The binder covers a mostly helical patch on a STAS domain-containing protein from Streptomyces. The patch mixes hydrophobic side chains with polar and charged ones, and the 64-residue minibinder meets it with its second and third helices. All structures and effects described here are predictions from a structural model and have not been checked by experiment.

Target sequence: MSVEAEVTVTVVDDVRIVRVAGDYDAEGAETLAHALALPAETGTSGTVVDLAKVTFADSSFLHTLLAAQYRHQTSGIPLVLAEVTPVLQRLLELTDVARAFTVAQTVPTATETVHARKSSTRRQ

Starting binder: SFLDYSPEEIVEMMKERMKGMSADEKFEYLAKMLGILEAAMGKEKWSEFFKFYVRNFREIMESQ

The two are predicted to dock like this:
Amino acid sequence: MSVEAEVTVTVVDDVRIVRVAGDYDAEGAETLAHALALPAETGTSGTVVDLAKVTFADSSFLHTLLAAQYRHQTSGIPLVLAEVTPVLQRLLELTDVARAFTVAQTVPTATETVHARKSSTRRQ
Amino acid sequence: SFLDYSPEEIVEMMKERMKGMSADEKFEYLAKMLGILEAAMGKEKWSEFFKFYVRNFREIMESQ
């Protein structure tokens, strides 16, 4: 039985923490894309995507992450992946998606990375 | 058929069809097109194409 995609957003120290859980199909990917959409105004230092609870991912999920990264980069807002499991890491590497992202081991480290990148530059 | 085209040729066809689209429209079109291509290609051809697509994603989004 697949677990339906669940996405929660919290804000910690002006960083959006987007927690992603479950299995992703096209509907789940749309839910994630909406959660990763940037606000109309700058209101956060950046986004951390917490992937610790992702149980299944496919090309739709990967495309959604790429689209979010592109939108963040063009807006000068950092996006960092956190808590990438060994299975997901291998998928990101096999598909060459890993090269598009900054990855941190933990959510706190990812949050620090967001702050460091925001203060130094908008490019990336 | 798309099966007869290289990844580069497919990407160029997608860029042509996306002329005039906003970024949001491109995201929606690409999501649908990737689903169609994945269904039409075997696993090996899909893997080769998707790697090419990922490597060129920025260029694809910035086309025009």

On the target, the patch runs along Ser59, Leu62, His63, Leu66, Ala67, Tyr70, Arg71 and Gln73, and takes in a second stretch from Leu94 to Val97, where Asp96 sits in a loop. Edits always refer to the binder. Each candidate is built on the current lead, initially the starting binder, and compared with it.

Phe27Thr/Leu34Phe/Phe57Leu is flagged for a large predicted loss of affinity. In the lead, Phe27 on helix 2 and Phe57 on helix 3 both lie against the target's Ala67 and Tyr70, while Leu34 meets the target's His63. The candidate has no reliable placement on the target. Removing two rings from one surface is a plausible cause, but the three edits cannot be separated.

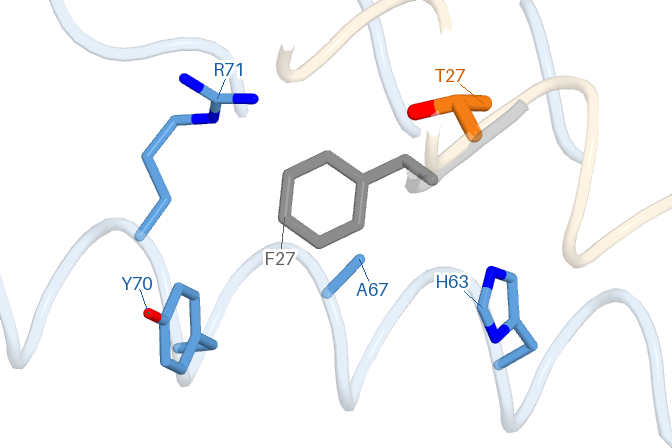
Phe27Thr, overlaid on the earlier design's pose near target His63, Ala67, Tyr70 and Arg71, with the old side chain gray, the new one orange and target residues blue. The close-ups each come from a single predicted structure, whose polar contacts are dashed; some don't hold up in repeat predictions, and the text doesn't count them.

For the binder carrying Leu30Tyr/Ala31Ser/Glu62Gln, modelled association is strongly disfavored relative to the current lead. Leu30 and Ala31 on helix 2 only graze the target's His63, and Glu62 on helix 3 rests against the target's Tyr70. The edits add bulk and polarity near the histidine and remove a charge near the tyrosine. The binding mode becomes uncertain, leaving the cause open.

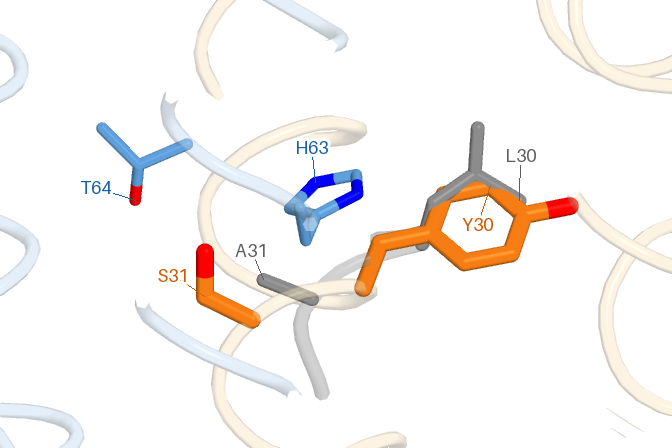
Ala31Ser and Leu30Tyr beside target His63 and Thr64.

With Arg58Lys/Glu62Tyr, the complex is expected to be less stable. Both original helix 3 residues contact the target's Tyr70, and Arg58 also hydrogen-bonds to its Gln73. Lysine keeps the positive charge and tyrosine brings a large ring, but the model cannot place this binder with confidence, so neither edit can be singled out.

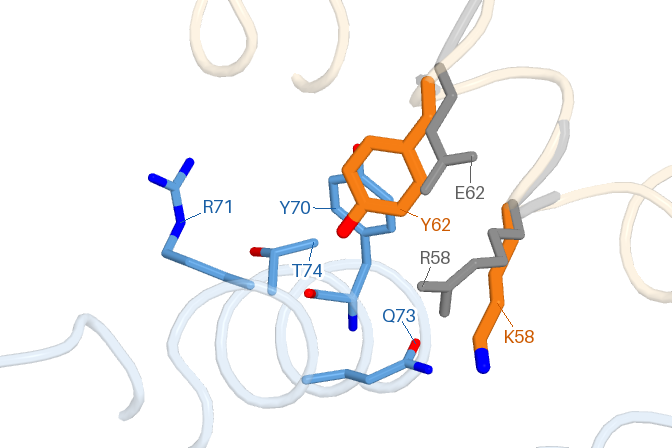
Arg58Lys and Glu62Tyr, overlaid on the earlier design's pose near target Tyr70, Arg71, Gln73 and Thr74.

Arg58Asn is flagged for a predicted gain in affinity. The short, neutral asparagine gives up the hydrogen bond to the target's Gln73 and only brushes Tyr70, so the contacts do not explain the gain. One possibility is that a long, positive side chain is costly on the part of the target that carries Arg71. This candidate becomes the current lead.

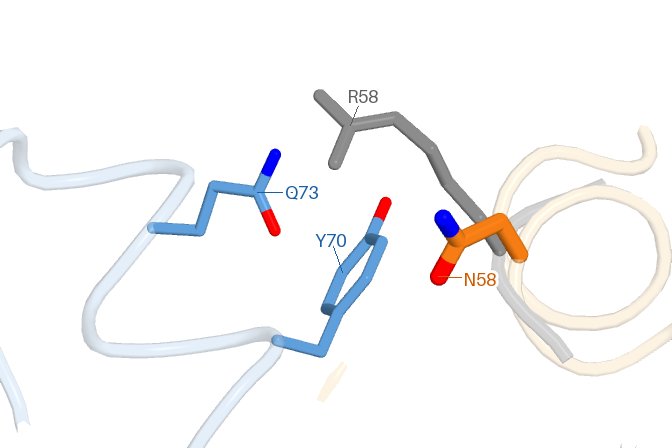
Arg58Asn beside target Tyr70 and Gln73.

For Asp24Glu/Phe27Tyr/Lys51Arg, association is predicted to be weaker than for the current lead. Glu24 on helix 2 keeps the salt bridge to the target's Arg71, and Arg51 on helix 3 adds one to Asp96. Tyr27 covers the same target residues as phenylalanine, but its backbone no longer hydrogen-bonds to His63. That loss may contribute, and the extra salt bridge is not enough to put the candidate ahead.

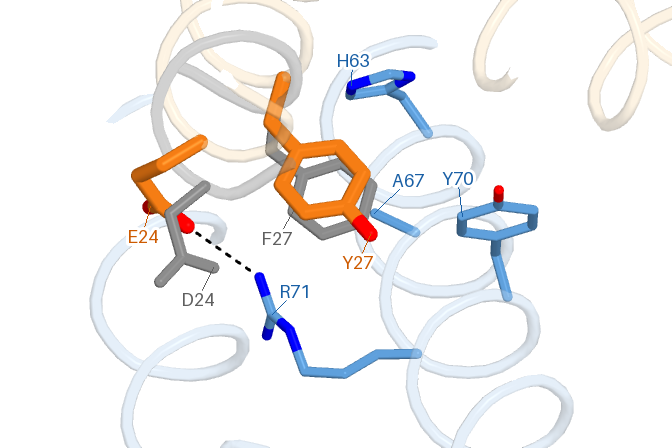
Phe27Tyr and Asp24Glu with target His63, Ala67, Tyr70 and Arg71.

Assuming the binder acquires Phe57Gln, the modelled complex is much less stable. Phe57 spans the target's His63, Leu66, Ala67 and Tyr70, and with glutamine in its place no dependable pose emerges. This single edit shows that the position matters, probably because a flexible polar amide cannot replace a broad ring on a largely nonpolar surface.

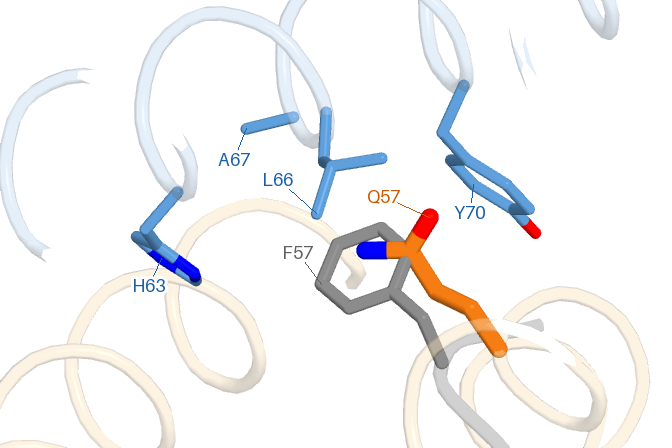
Phe57Gln facing target His63, Leu66, Ala67 and Tyr70.

Asp24Glu/Phe50Thr draws a flag for lower predicted affinity. The salt bridge to the target's Arg71 again survives. Phe50 on helix 3 reaches the target's Ser59, Leu62 and Thr95, whereas threonine reaches only Thr95. New contacts appear elsewhere, including the binder's Tyr53 against the target's Leu66, but they seem not to make up for the missing ring. A cost from Glu24 cannot be excluded.

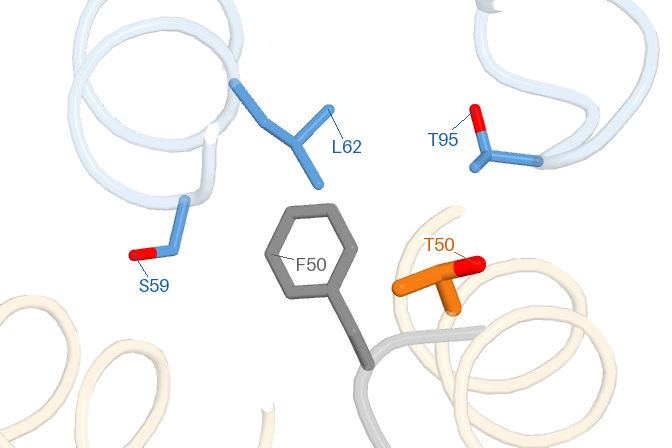
Phe50Thr with target Ser59, Leu62 and Thr95.

With Leu30Val/Phe50Gln/Asn58His, computed association falls far behind that of the current lead. The binder's Leu30 and Asn58 have only marginal contact with the target, while Phe50 sits against Ser59, Leu62 and Thr95. Putting a polar amide there is the most obvious suspect, although the candidate's position is unresolved and the other edits may share the blame.

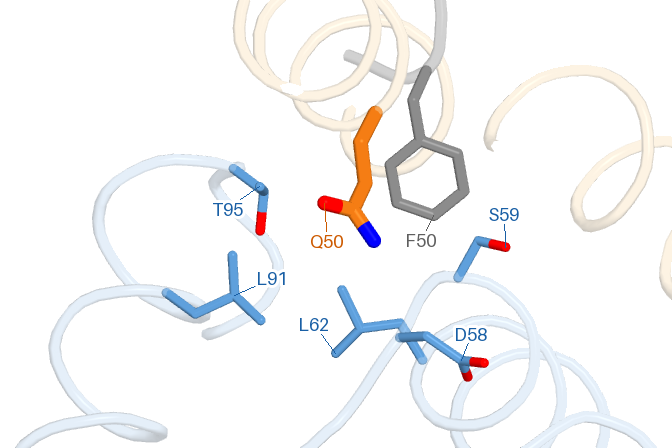
Phe50Gln among target Asp58, Ser59, Leu62, Leu91 and Thr95.

If the binder takes on Ala31Leu/Arg55Asp, the complex is predicted to be far less stable. Arg55 on helix 3 forms a salt bridge with the target's Asp96, so aspartate would set like charges together. Leucine also adds bulk where alanine just reaches the target's His63. Either could be disruptive, and the model finds no convincing arrangement.

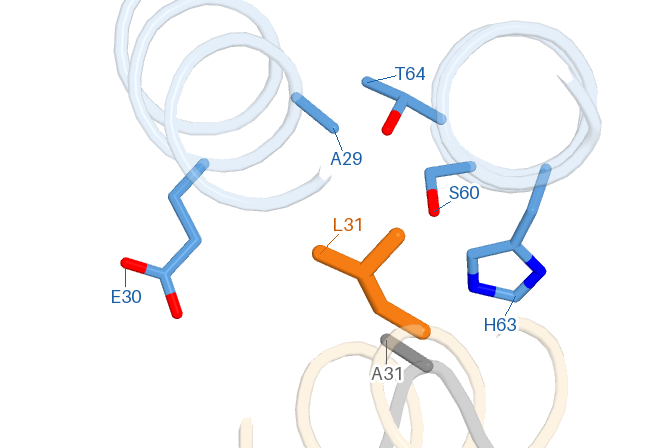
Ala31Leu near target Ala29, Glu30, Ser60, His63 and Thr64.

The flag on Leu34Lys/Met61Leu is a predicted drop in affinity. Leu34 lies against the target's His63, and Met61 on helix 3 against its Tyr70. The edits replace one hydrophobic contact with a charged side chain and the other with a branched, less adaptable one. With no trustworthy pose, their separate effects are unknown.

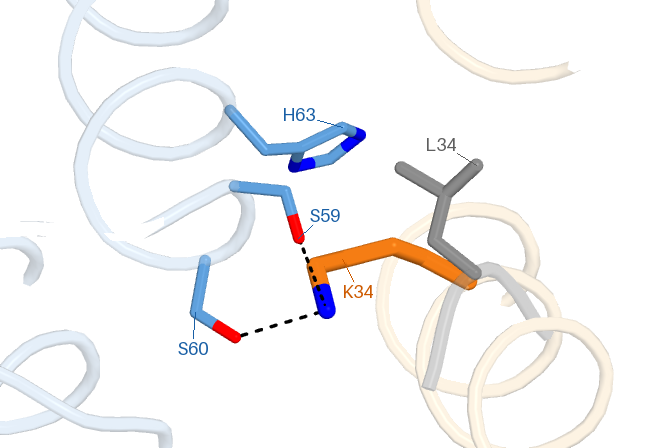
Leu34Lys beside target Ser59, Ser60 and His63.

For the binder carrying Leu34Ile/Phe50Tyr/Phe57Leu, association is predicted to be much weaker. Each substitution looks conservative, yet together they alter the residues covering the target from Ser59 to Tyr70, and the docking becomes uncertain. Shape probably matters here as well as hydrophobicity. Both candidates containing Leu57 fare badly, though neither isolates it.

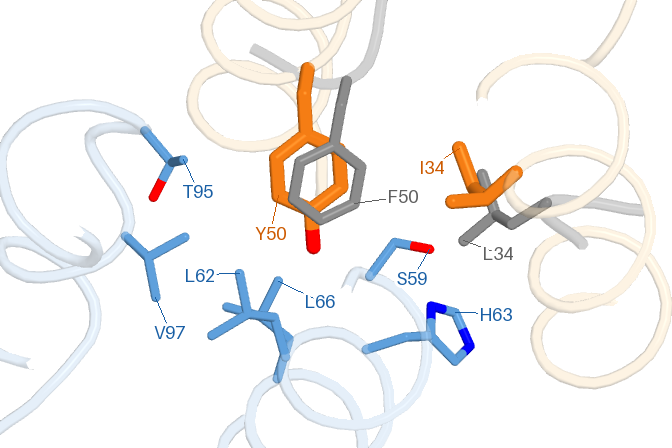
Phe50Tyr and Leu34Ile with target Ser59, Leu62, His63, Leu66, Thr95 and Val97.

Given Glu62Asp, the complex is expected to be more stable. Glutamate simply leans on the target's Tyr70, whereas aspartate hydrogen-bonds to it. The charge is unchanged, so the shorter side chain probably holds its carboxylate in a better position for the tyrosine. The edit is carried forward into the current lead.

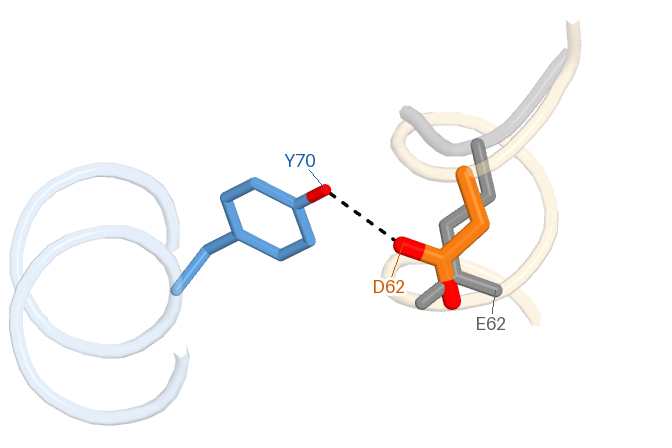
Glu62Asp beside target Tyr70.

Ala31Val is flagged for a modelled loss of affinity. Valine, like alanine, only skims the target's His63, but the contacts around it change. The binder's Phe27 loses its backbone hydrogen bond to His63 and Phe57 loses contact with that residue, while Tyr53 now rests against it. The branched side chain appears to disturb how the histidine sits between the binder's helices.

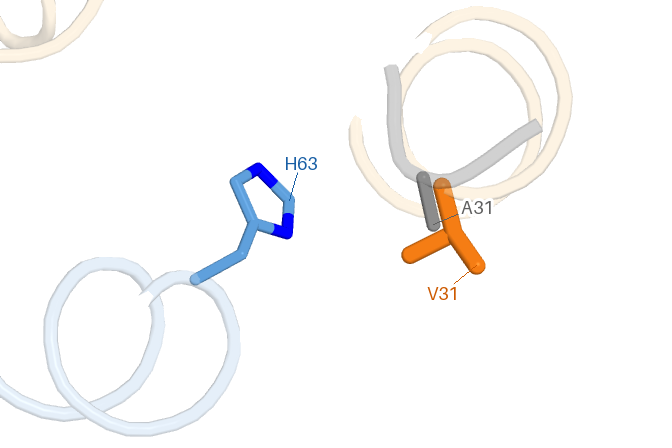
Ala31Val beside target His63.

For Leu3Gln/Trp46Tyr, predicted association is favored over the current lead. Position 3 lies in a loop and has no persistent target contact with either residue. On helix 3, Trp46 hardly reaches the target's Ser59, whereas tyrosine lies against it and forms a hydrogen bond, as the binder's Glu38 loses its own bond to that serine. Tyr46 is the likelier source of the gain, though it is not tested alone. Both edits join the current lead.

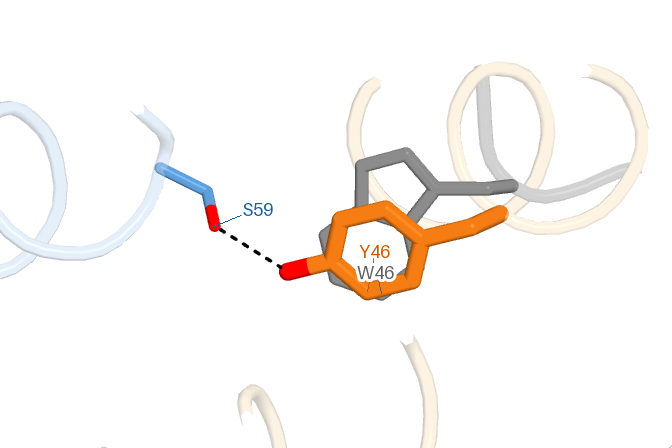
Trp46Tyr beside target Ser59.

Should the binder acquire Met61Trp, the modelled complex becomes far less stable. Methionine fits against the target's Tyr70, but with tryptophan the binder has no well-defined position. The rigid double ring probably cannot fit where the slender, flexible chain does, despite having an aromatic partner nearby.

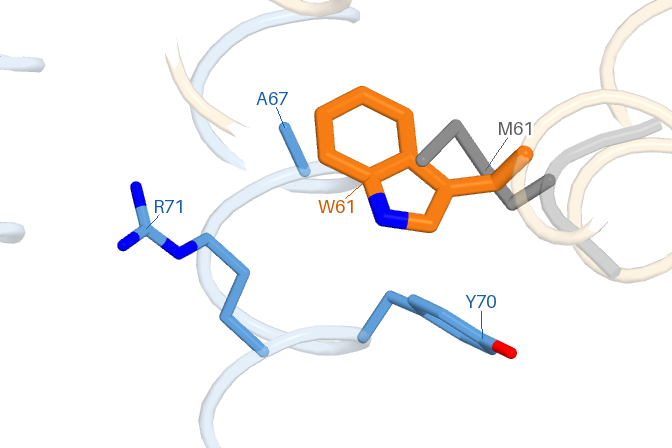
Met61Trp near target Ala67, Tyr70 and Arg71.

Phe27Ile/Ala31Gly/Val54Ala carries a flag for higher predicted affinity. Ile27 keeps the backbone hydrogen bond to the target's His63 and the contact with Ala67, and touches Arg71 in place of Tyr70. Gly31 stays in light contact with His63. On helix 3, Val54 sits against the target's Leu66, Asp96 and Val97, while alanine only grazes Leu66, Thr95 and Val97. The binder's Asn58 gains a hydrogen bond to the target's Gln73. Three smaller side chains may let the helices settle more comfortably, but none can take the credit alone. All three are kept in the current lead.

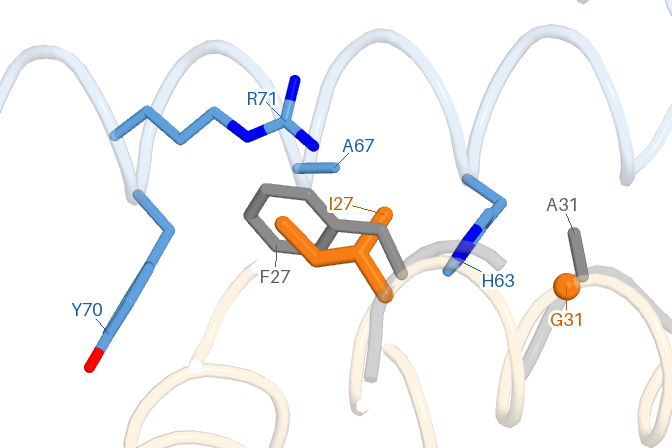
Phe27Ile and Ala31Gly with target His63, Ala67, Tyr70 and Arg71.

With Leu34Arg/Phe50Trp/Lys51Tyr, computed association is disfavored relative to the current lead. Arg34 leaves the target's His63 for Ser59 and Ser60, hydrogen-bonding to Ser59. Trp50 picks up the target's His63 and Leu66 but loses Thr95, and Tyr51 keeps Thr95 but loses Asp96. The bond from the binder's Asn58 to Gln73 also disappears. The bulkier residues seem to redistribute contacts at the expense of the overall fit.

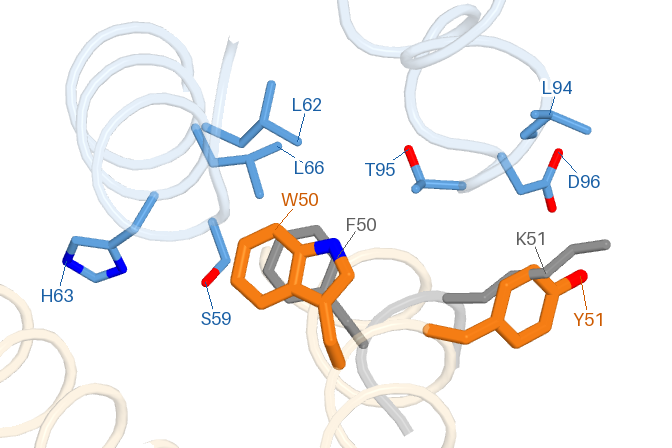
Phe50Trp and Lys51Tyr with target Ser59, Leu62, His63, Leu66, Leu94, Thr95 and Asp96.

Assuming the binder acquires Phe50Asn/Asp62Leu, the complex is predicted to be much less stable. Asn50 loses the target's Ser59 and makes only faint contact with its Leu62 and Thr95. The leucine at binder position 62 still touches the target's Tyr70, but its side chain cannot hydrogen-bond. A hydrophobic contact and a polar one weaken together, and both probably contribute.

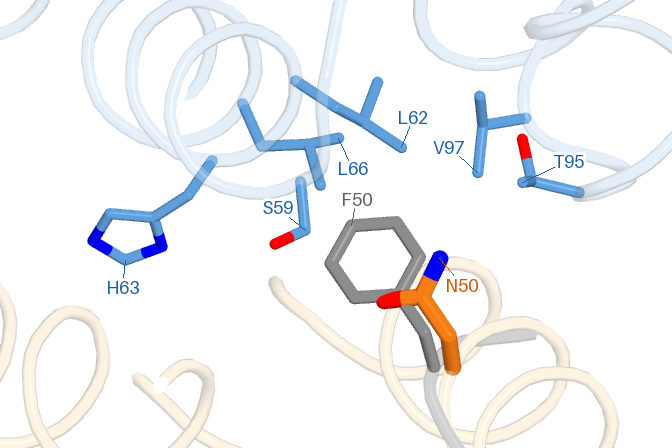
Phe50Asn with target Ser59, Leu62, His63, Leu66, Thr95 and Val97.

The best design overall carries Leu3Gln/Phe27Ile/Ala31Gly/Trp46Tyr/Val54Ala/Arg58Asn/Glu62Asp. It is predicted to bind far better than the starting binder, and its interface is modelled with confidence.

Final binder: SFQDYSPEEIVEMMKERMKGMSADEKIEYLGKMLGILEAAMGKEKYSEFFKFYARNFNEIMDSQ

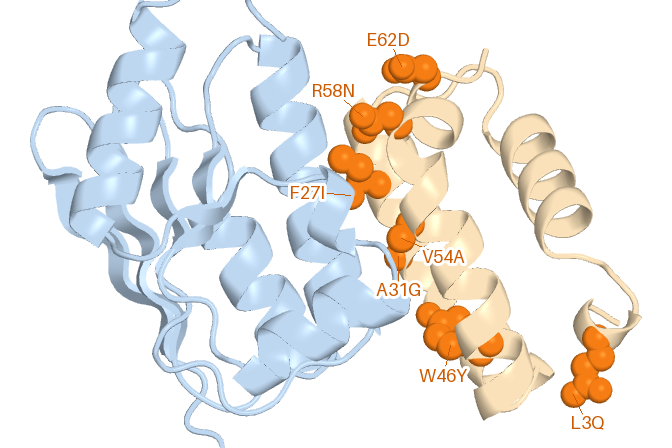
The whole final complex, with the target pale blue, the binder pale orange and side chains that differ from the start shown as orange spheres.

The predictions favor a binder anchored by two phenylalanines on helix 3: Phe57 across the target's His63, Leu66, Ala67 and Tyr70, and Phe50 against its Ser59, Leu62 and Thr95. Every candidate replacing either falls behind, although only Phe57Gln is tested alone. Medium-sized hydrophobic residues complete the surface, with the binder's Ile27 at Ala67, Leu34 at His63 and Met61 at Tyr70. Binder position 31 does best with very little side chain, and alanine suffices at position 54 alongside Ile27 and Gly31.

Around this center, the model favors well-placed polar groups. The binder's Tyr46, Tyr53, Asn58 and Asp62 hydrogen-bond to the target's Ser59, His63, Gln73 and Tyr70 respectively, and at positions 58 and 62 the shorter residue beats the original. The best design also keeps salt bridges from its Asp24 to the target's Arg71 and from its Arg55 to Asp96, though neither is tested in isolation. The predictions argue against polar replacements for the two phenylalanines, added bulk at binder positions 31 and 61 and, less certainly, a charge at position 34 or an acid facing the target's Asp96.